# Shaping a minibinder against a VOC domain-containing protein

The starting design is a 75-residue minibinder whose two helices are joined by loops and two short strands. Helix 1 lies across the strands of its target, a VOC domain-containing protein, while helix 2 rests against a target loop.

Target sequence: MSLFITCPVESVERATAFYTALGWTLNTEMSDHNVSCFAIAPEQYVMLGSREMYASVGGVEELIGGPQTPSKVTVSFNLSSREAVDELVDRAGAAGGRIGDTDDYPFMYQRQFDDPDGYHYSPFWMKADADPTA

Starting binder: SGLARRLLYKIDQVELAIAVGEQYIAEGERQGSPYFVHPKGEVIKSMPELRRDVAALKRRLAEVEAMYREALRRQ

Folding the sequences together gives this model.
């Protein structure tokens, strides 16, 4: 099963630059001038599409909102380490995204960022504690 | 933007942490072990510690929700 998350954006070119700077992989076979497809993980994709592409799949352009509109969806995914979470969020900030709060819980490290179009992401790391049986 | 937006996202983050912790508790209970072992084979916490951590997150959620309601009243 594959997952595709479709995000209409103001500029496909600007979005492509942002997501490339995150270090995600552009899938050129699923991309064209109206949409860029980035793999977050195997078979898990974010589609950054023009307003025209969004309308073609049944979207309503007037309902997209702007970068100040709070995202109706948070895309959350786990990474392999605290450092991987920090590197991704720091790259997002350097590429023009907005860095949100950091939360350091007993079993989970979470960070947040918005892309330039206002879509919200929460990468997290499930901590490894010291082995209580050692 | 502002405080209400930040608190709304904070609620989402705490809820995710609770959901994951509850999933770990359920898995540890199915295993019948006094320790929760992460699916990757790493020992994470004792079951009592895990339950205490989730309870603390639930208290934090209530605090953040109250802060969010207060922020909305001041708009």
């Amino acid at each position: 099963m594959s997952l595709f998350i479709t995000c209409p954006v103001e500029s496909v070119e600007r979005a492509t630059a942002f997501y490339t700077a995150l270090g995600w992989t552009l899938n050129t076979e699923m991309s064209d001038h109206n949409v860029s497809c980035f793999a977050i993980a195997p078979e898990q994709y974010v589609m950054l599409g023009s307003r025209e592409m969004y309308a073609s799949v049944g979207g309503v352009e007037e309902l997209i909102g702007g970068p100040q509109t709070p995202s109706k969806v948070t895309v959350s995914f786990n990474l392999s380490s605290r450092e991987a979470v920090d590197e991704l969020v720091d790259r997002a900030g350097a590429a023009g995204g907005r860095i949100g709060d950091t939360d350091d819980y007993p079993f989970m490290y979470q960070r947040q960022f918005d892309d330039p179009d206002g879509y919200h992401y929460s990468p997290f790391w499930m901590k490894a504690d010291a082995d209580p049986t050692a | 933007s502002g405080l209400a937006r930040r608190l709304l996202y904070k609620i989402d983050q705490v809820e995710l942490a609770i959901a994951v912790g509850e999933q770990y508790i359920a898995e540890g209970e199915r295993q019948g072990s006094p320790y929760f072992v992460h699916p990757k084979g790493e020992v994470i916490k004792s079951m009592p510690e895990l339950r205490r951590d989730v309870a603390a997150l639930k208290r934090r959620l209530a605090e953040v929700e109250a802060m969010y309601r207060e922020a909305l009243r001041r708009q």

Binder R5, R6 and K10 form salt bridges with target aspartates. Farther along, binder L16, A17, V20, Y24, L50 and L57 cover a largely nonpolar patch made of target Y105, F107, M108, F124 and M126.

Every structure here, and every gain, loss or tie, is computed rather than measured. Each mutant is made from the best design so far, called the parent, and compared with it.

## The binder's loops and strands

Q: Binder loop residue E42 only grazes target A128. Does E42L give better predicted affinity than the parent has?

A: No, predicted affinity is about equal, and the parent stays. Leucine lies against target A128, D129 and A130, and binder K40 gains a salt bridge to target D129. These loop contacts may be too peripheral to count for much.

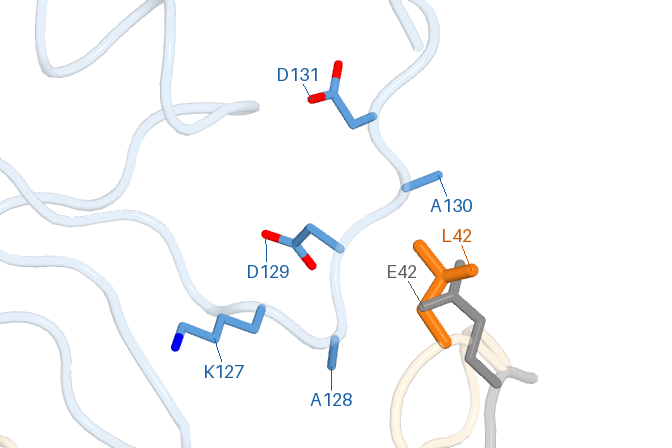
E42L near target A128, D129 and A130, with the old binder laid onto the new pose, the old side chain gray, the new one orange and target residues blue. The close-ups each come from a single predicted structure, whose polar contacts are dashed; the description keeps to bonds found in a majority of the models.

Q: Binder K45, in strand 2, brushes target P106. Could K45M give a tighter modelled hold?

A: Yes, the modelled hold is tighter, and K45M is carried forward. Methionine only skims target F107, and binder Q13 loses a hydrogen bond to target Q110. The contacts explain little, though an uncharged side chain may suit this nonpolar loop better.

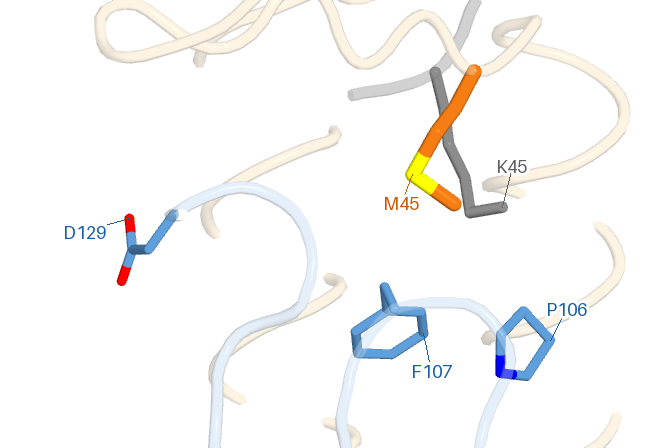
K45M beside target P106, F107 and D129.

Q: Binder loop residue H38 rests on target A128 and D129 and hydrogen-bonds to both. How does H38M rate as a change to predicted binding?

A: Neutral, most likely, so it is not kept. Methionine still meets target A128 but makes neither hydrogen bond, which suggests that those bonds contribute little overall.

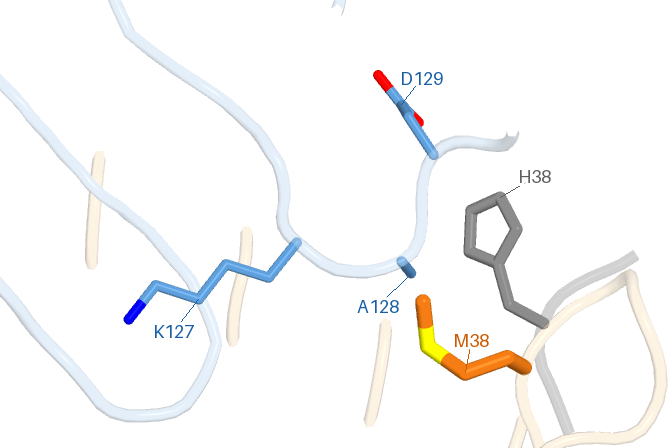
H38M beside target K127, A128 and D129.

Q: Consider F36L, in binder strand 1, where phenylalanine has no steady target contact. Does it raise, lower or preserve predicted binding?

A: It raises predicted binding greatly, and this mutant becomes the parent. Leucine settles against target F107 and A128. Binder Y24 gains hydrogen bonds to the backbone of target A128 and D129, and binder Q13 to that of target D101, while some packing elsewhere is lost. The smaller side chain probably lets this region seat more closely.

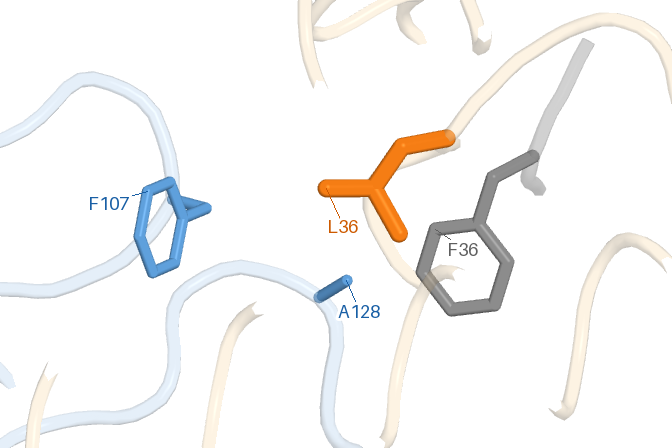
F36L near target F107 and A128, with the old binder laid onto the new pose.

## Helix 1 and the connecting segment

Q: Binder L8, in helix 1, lightly contacts target P70. Is any binding penalty expected from L8K?

A: None is predicted, and no bonus either, so the parent stays. Lysine lies along target P70 and hydrogen-bonds to the backbone of target S71, while binder D12 meets target T74. The new bond may merely replace one with water.

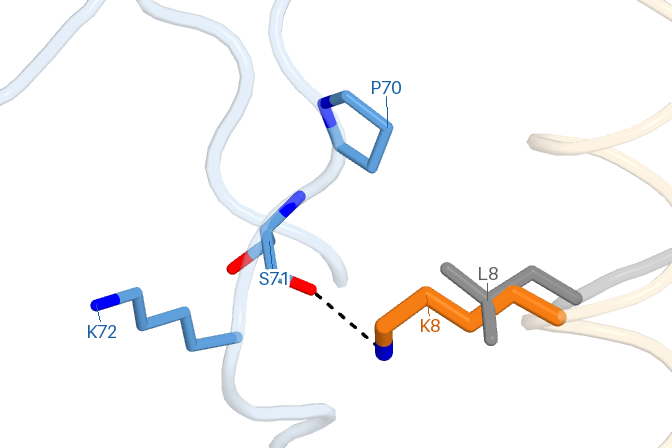
L8K beside target P70, S71 and K72.

Q: Binder I44, in strand 2, nestles against target P106, K127 and A128. Does I44Y improve on the parent's predicted affinity?

A: No, predicted affinity is far poorer, and isoleucine stays. Tyrosine still meets target K127 and A128 and hydrogen-bonds to the backbone of target P106. However, binder Q13 trades its bonds to target D101 and Q112 for one to S122, and binder Y24 loses its bond to the target D129 backbone. The bulky ring may disturb the fit well beyond its own site.

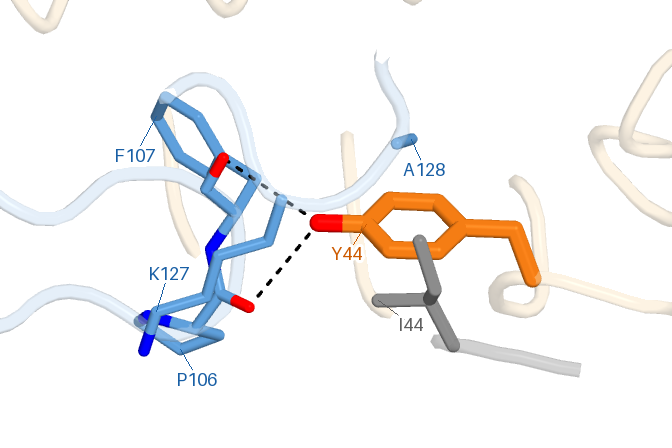
I44Y near target P106, F107, K127 and A128, with the old binder laid onto the new pose.

Q: Binder Q13, midway along helix 1, hydrogen-bonds to target D101, Q110 and Q112, while binder H38 now only skims target W125, K127 and A128. Could Q13A/H38D tighten the modelled hold?

A: Yes, a tighter hold is predicted, and both mutations join the parent. Both new side chains contact the target only lightly. The backbone of binder Y9 gains a hydrogen bond to target Q112, but other polar contacts go, including the salt bridge from binder R6 to target D101. Alanine may ease crowding, yet neither mutation can be credited alone.

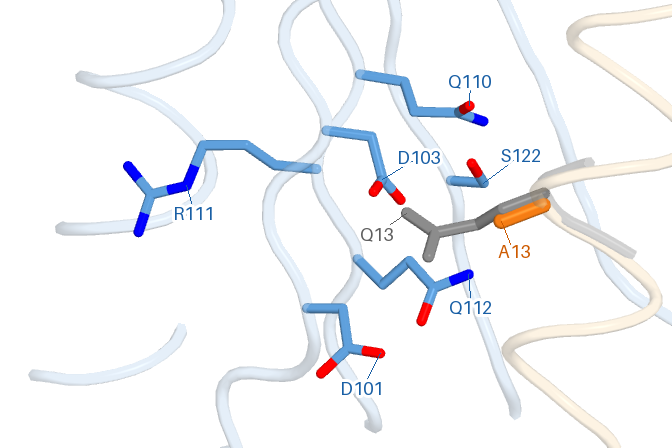
Q13A among target D101, D103, Q110, Q112 and S122.

Q: In helix 1, binder A13 grazes target D103, Q110 and Q112, and binder G21 grazes target F107. How does A13D/G21A rate for predicted binding?

A: Most likely neutral, and the parent is unchanged. Aspartate hydrogen-bonds to target Q112 and S122 but sits near the like charge of target D103, so attraction and repulsion may cancel. The added methyl at binder position 21 rests on target F107 and appears to be tolerated.

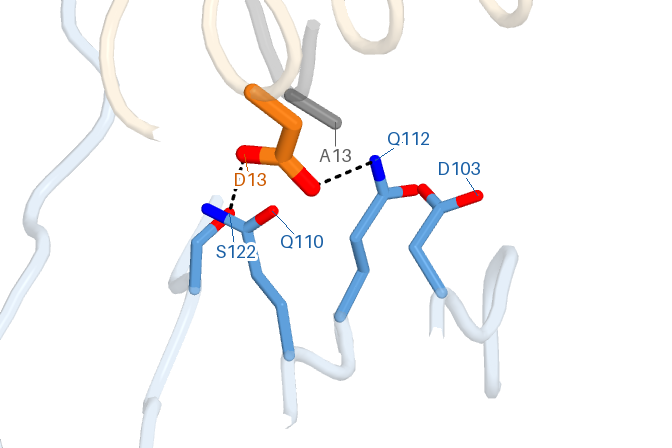
A13D among target D103, Q110, Q112 and S122.

## The target's aromatic patch and charged flank

Q: Binder L36 sits against target F107 and A128, and binder L57, in helix 2, against target Y105 and F107. Is there any predicted binding penalty from L36V/L57R?

A: Yes, a large predicted penalty, so both leucines stay. Valine scarcely reaches target A128, arginine retains only target Y105, and binder Y24 loses a hydrogen bond to target D129. Uncovering target F107 is a plausible cause, although the blame cannot be divided between the mutations.

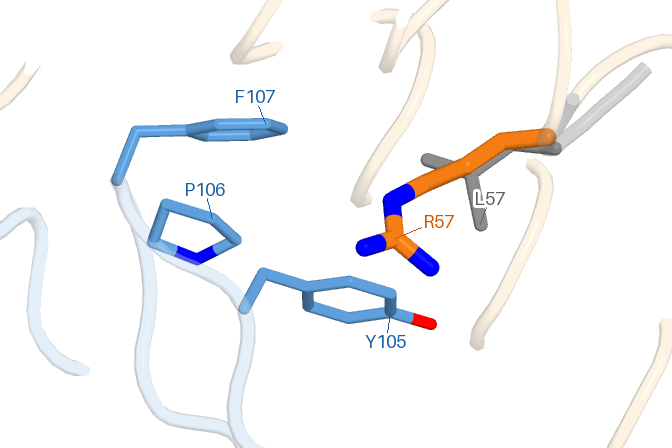
L57R beside target Y105, P106 and F107.

Q: Binder K10, in helix 1, forms salt bridges with target D101 and D103. Does K10N carry a predicted binding penalty?

A: None is computed, nor any bonus, and lysine stays. Asparagine hydrogen-bonds to target D101 and Q112, and binder R6 regains its salt bridge to target D101. These contacts may make up for the lost charge pairs.

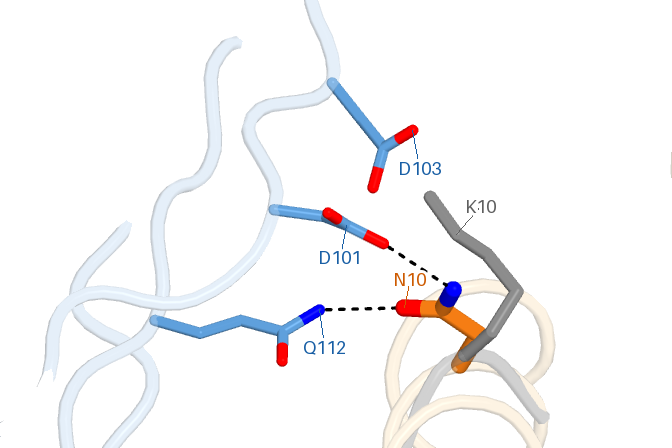
K10N beside target D101, D103 and Q112.

Q: Binder G2, at the start of helix 1, makes no lasting contact with the target. Does G2E give better predicted affinity than the parent has?

A: No, predicted affinity is about equal, and glycine stays. Glutamate forms a salt bridge with target R98, but a charge pair at the rim is probably well screened by water.

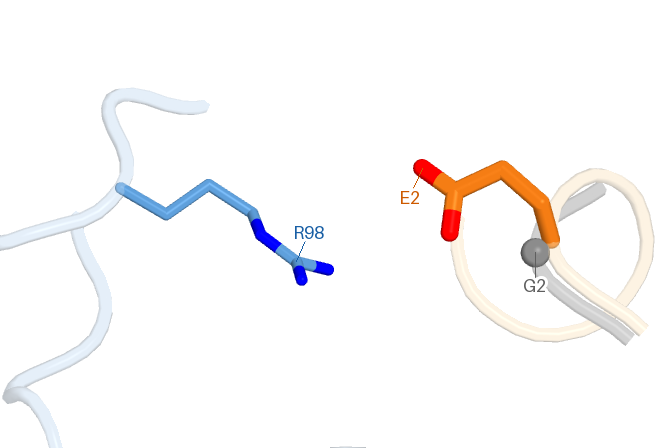
G2E beside target R98.

Q: Binder D53, in helix 2, just reaches target P106. Could D53I give a tighter modelled hold?

A: No, the modelled hold is looser, and the mutation is dropped. Isoleucine presses against target P106, while binder M45 loses its packing with target F107. The new contact may come at the expense of a more useful one.

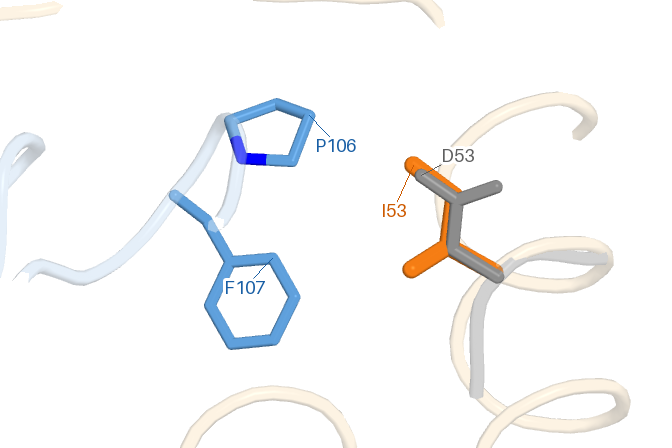
D53I beside target P106 and F107.

Q: Binder G21, in helix 1, makes glancing contact with target F107. How does G21Q rate as a change to predicted binding?

A: Very harmful, most likely, so glycine stays. Glutamine lies against target F107 and the binder shifts. Binder Y24 loses target F107 and its hydrogen bond to the A128 backbone, and binder L16 leaves target M108. Given the earlier alanine mutant, there seems to be room here for a methyl group but not a long side chain.

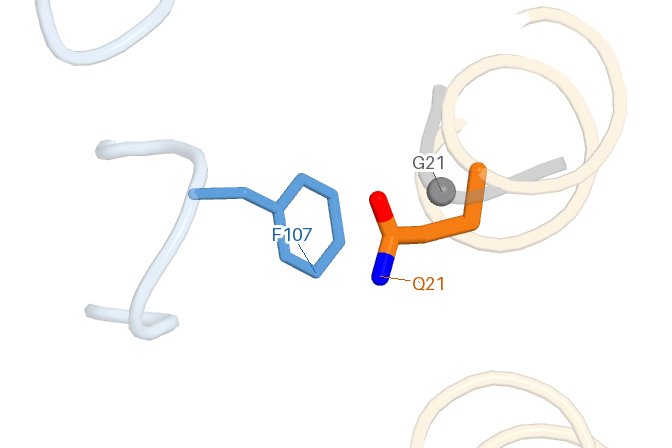
G21Q beside target F107.

## Helix 1 across the target's strands

Q: Consider A13F, where the binder's alanine lightly contacts target D103, Q110 and Q112. Does it raise, lower or preserve predicted binding?

A: It lowers predicted binding sharply and is not kept. Phenylalanine spreads over those residues and target D101, R111 and S122. Farther off, binder Y24 loses its hydrogen bond to target D129, and binder P39 leaves target A130. The ring probably shields polar groups from water without satisfying them, and it may prop up the helix.

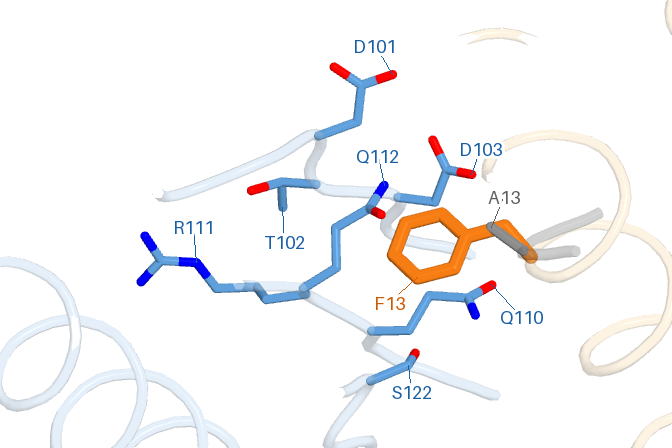
A13F among target D101, D103, Q110, R111, Q112 and S122.

Q: In helix 1, binder D12 hydrogen-bonds to target T74, and binder Q23 brushes target M126. Is any binding penalty expected from D12N/Q23I?

A: None is predicted, and no bonus either, so the parent stands. Asparagine keeps the bond to target T74, which apparently needs no charge. Isoleucine finds no steady partner, suggesting that binder position 23 lies outside the main interface.

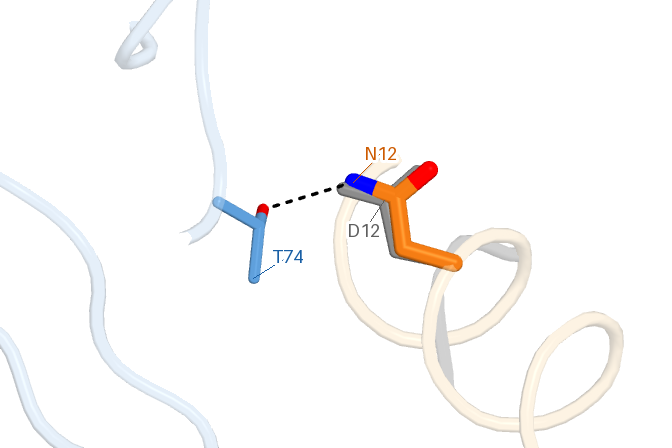
D12N beside target T74.

Q: Binder A13 sits just within reach of target D103, Q110 and Q112. Does A13D alone give better predicted affinity than the parent has?

A: No, predicted affinity is about equal, and alanine stays. Aspartate again hydrogen-bonds to target Q112 and S122, perhaps offset by repulsion from target D103 and the lost bond between binder Y9 and target Q112. The matching outcome for A13D/G21A implies that G21A has little effect in that pair.

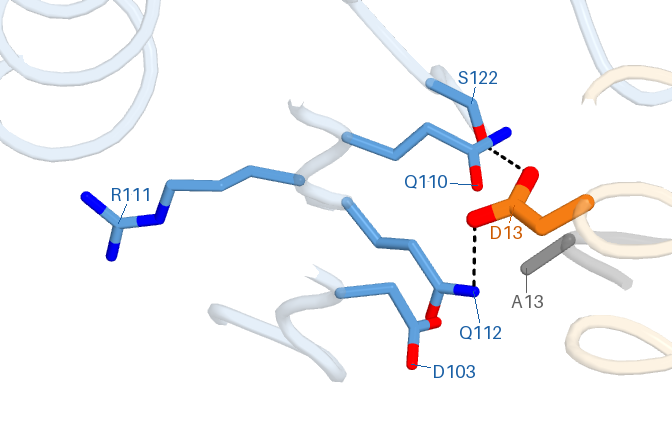
A13D among target D103, Q110, R111, Q112 and S122.

Q: Binder D12 hydrogen-bonds to target T74, while binder loop residue K40 has no steady partner on the target. Could D12N/K40N tighten the modelled hold?

A: No, the modelled hold stays similar, and neither mutation is kept. Binder N12 preserves the bond to target T74, and binder N40 remains unengaged, so the target probably sees much the same surface.

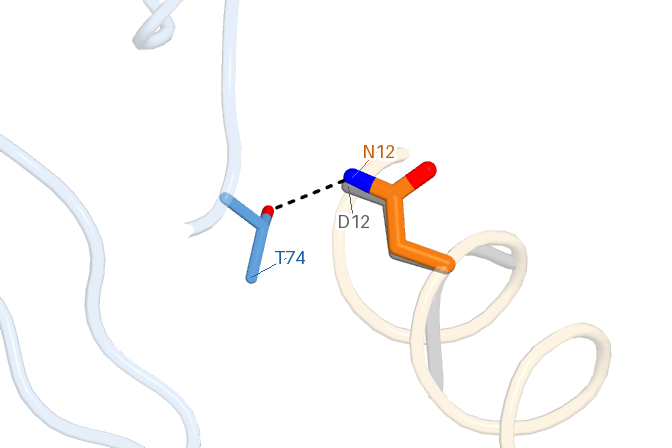
D12N next to target T74.

Q: In helix 1, binder L16 rests on target M108 and F124, and binder A17 on target Y105. How does L16Y/A17D rate for predicted binding?

A: Very harmful, most likely, and the parent stays. The mutant cannot be placed reliably on the target, so its contacts are unknown. Tyrosine may be too large, or aspartate may bury a charge against an aromatic ring, but the pair does not separate these explanations.

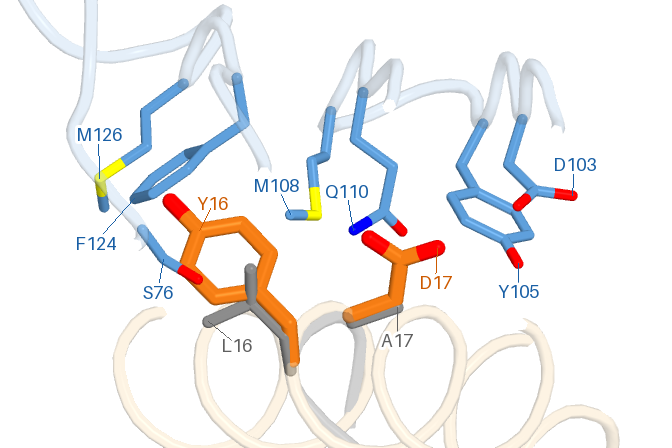
L16Y/A17D laid onto the earlier design's pose, near target Y105, M108, F124 and M126.

## The whole interface

The best design carries Q13A/F36L/H38D/K45M. It is predicted to bind far better than the starting design, and its interface is modelled with confidence.

Final binder: SGLARRLLYKIDAVELAIAVGEQYIAEGERQGSPYLVDPKGEVIMSMPELRRDVAALKRRLAEVEAMYREALRRQ

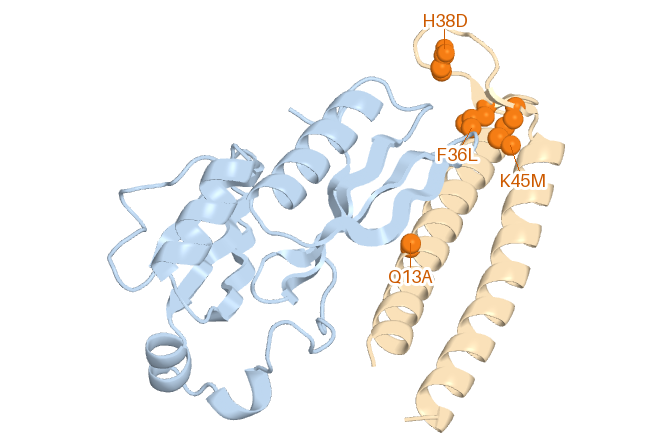
The whole final complex, with the target pale blue, the binder pale orange and the side chains that differ from the start shown as orange spheres.

The predictions favor a close nonpolar fit around target Y105, P106 and F107, supplied by binder L36, I44, M45, L50 and L57. Aliphatic side chains fare better than the aromatic ones tried at binder positions 36 and 44, and methionine fares better than lysine at 45. Binder L16, A17 and V20 extend this patch, while binder Y24 both covers target F107 and hydrogen-bonds to target A128 and D129. Several of the poorest mutants lose some of that tyrosine's contacts.

Small side chains are favored where helix 1 runs close to the target: alanine or aspartate at binder position 13, and glycine or alanine at 21. The polar flank is more forgiving, accepting asparagine at binder positions 10 and 12, and extra polar contacts from positions 2 and 8 bring no predicted gain.

The predictions argue against bulk at binder positions 13, 21 and 44, isoleucine at 53, and the pairs L36V/L57R and L16Y/A17D. They favor side chains that fit while leaving their neighbors' contacts in place, especially around target F107.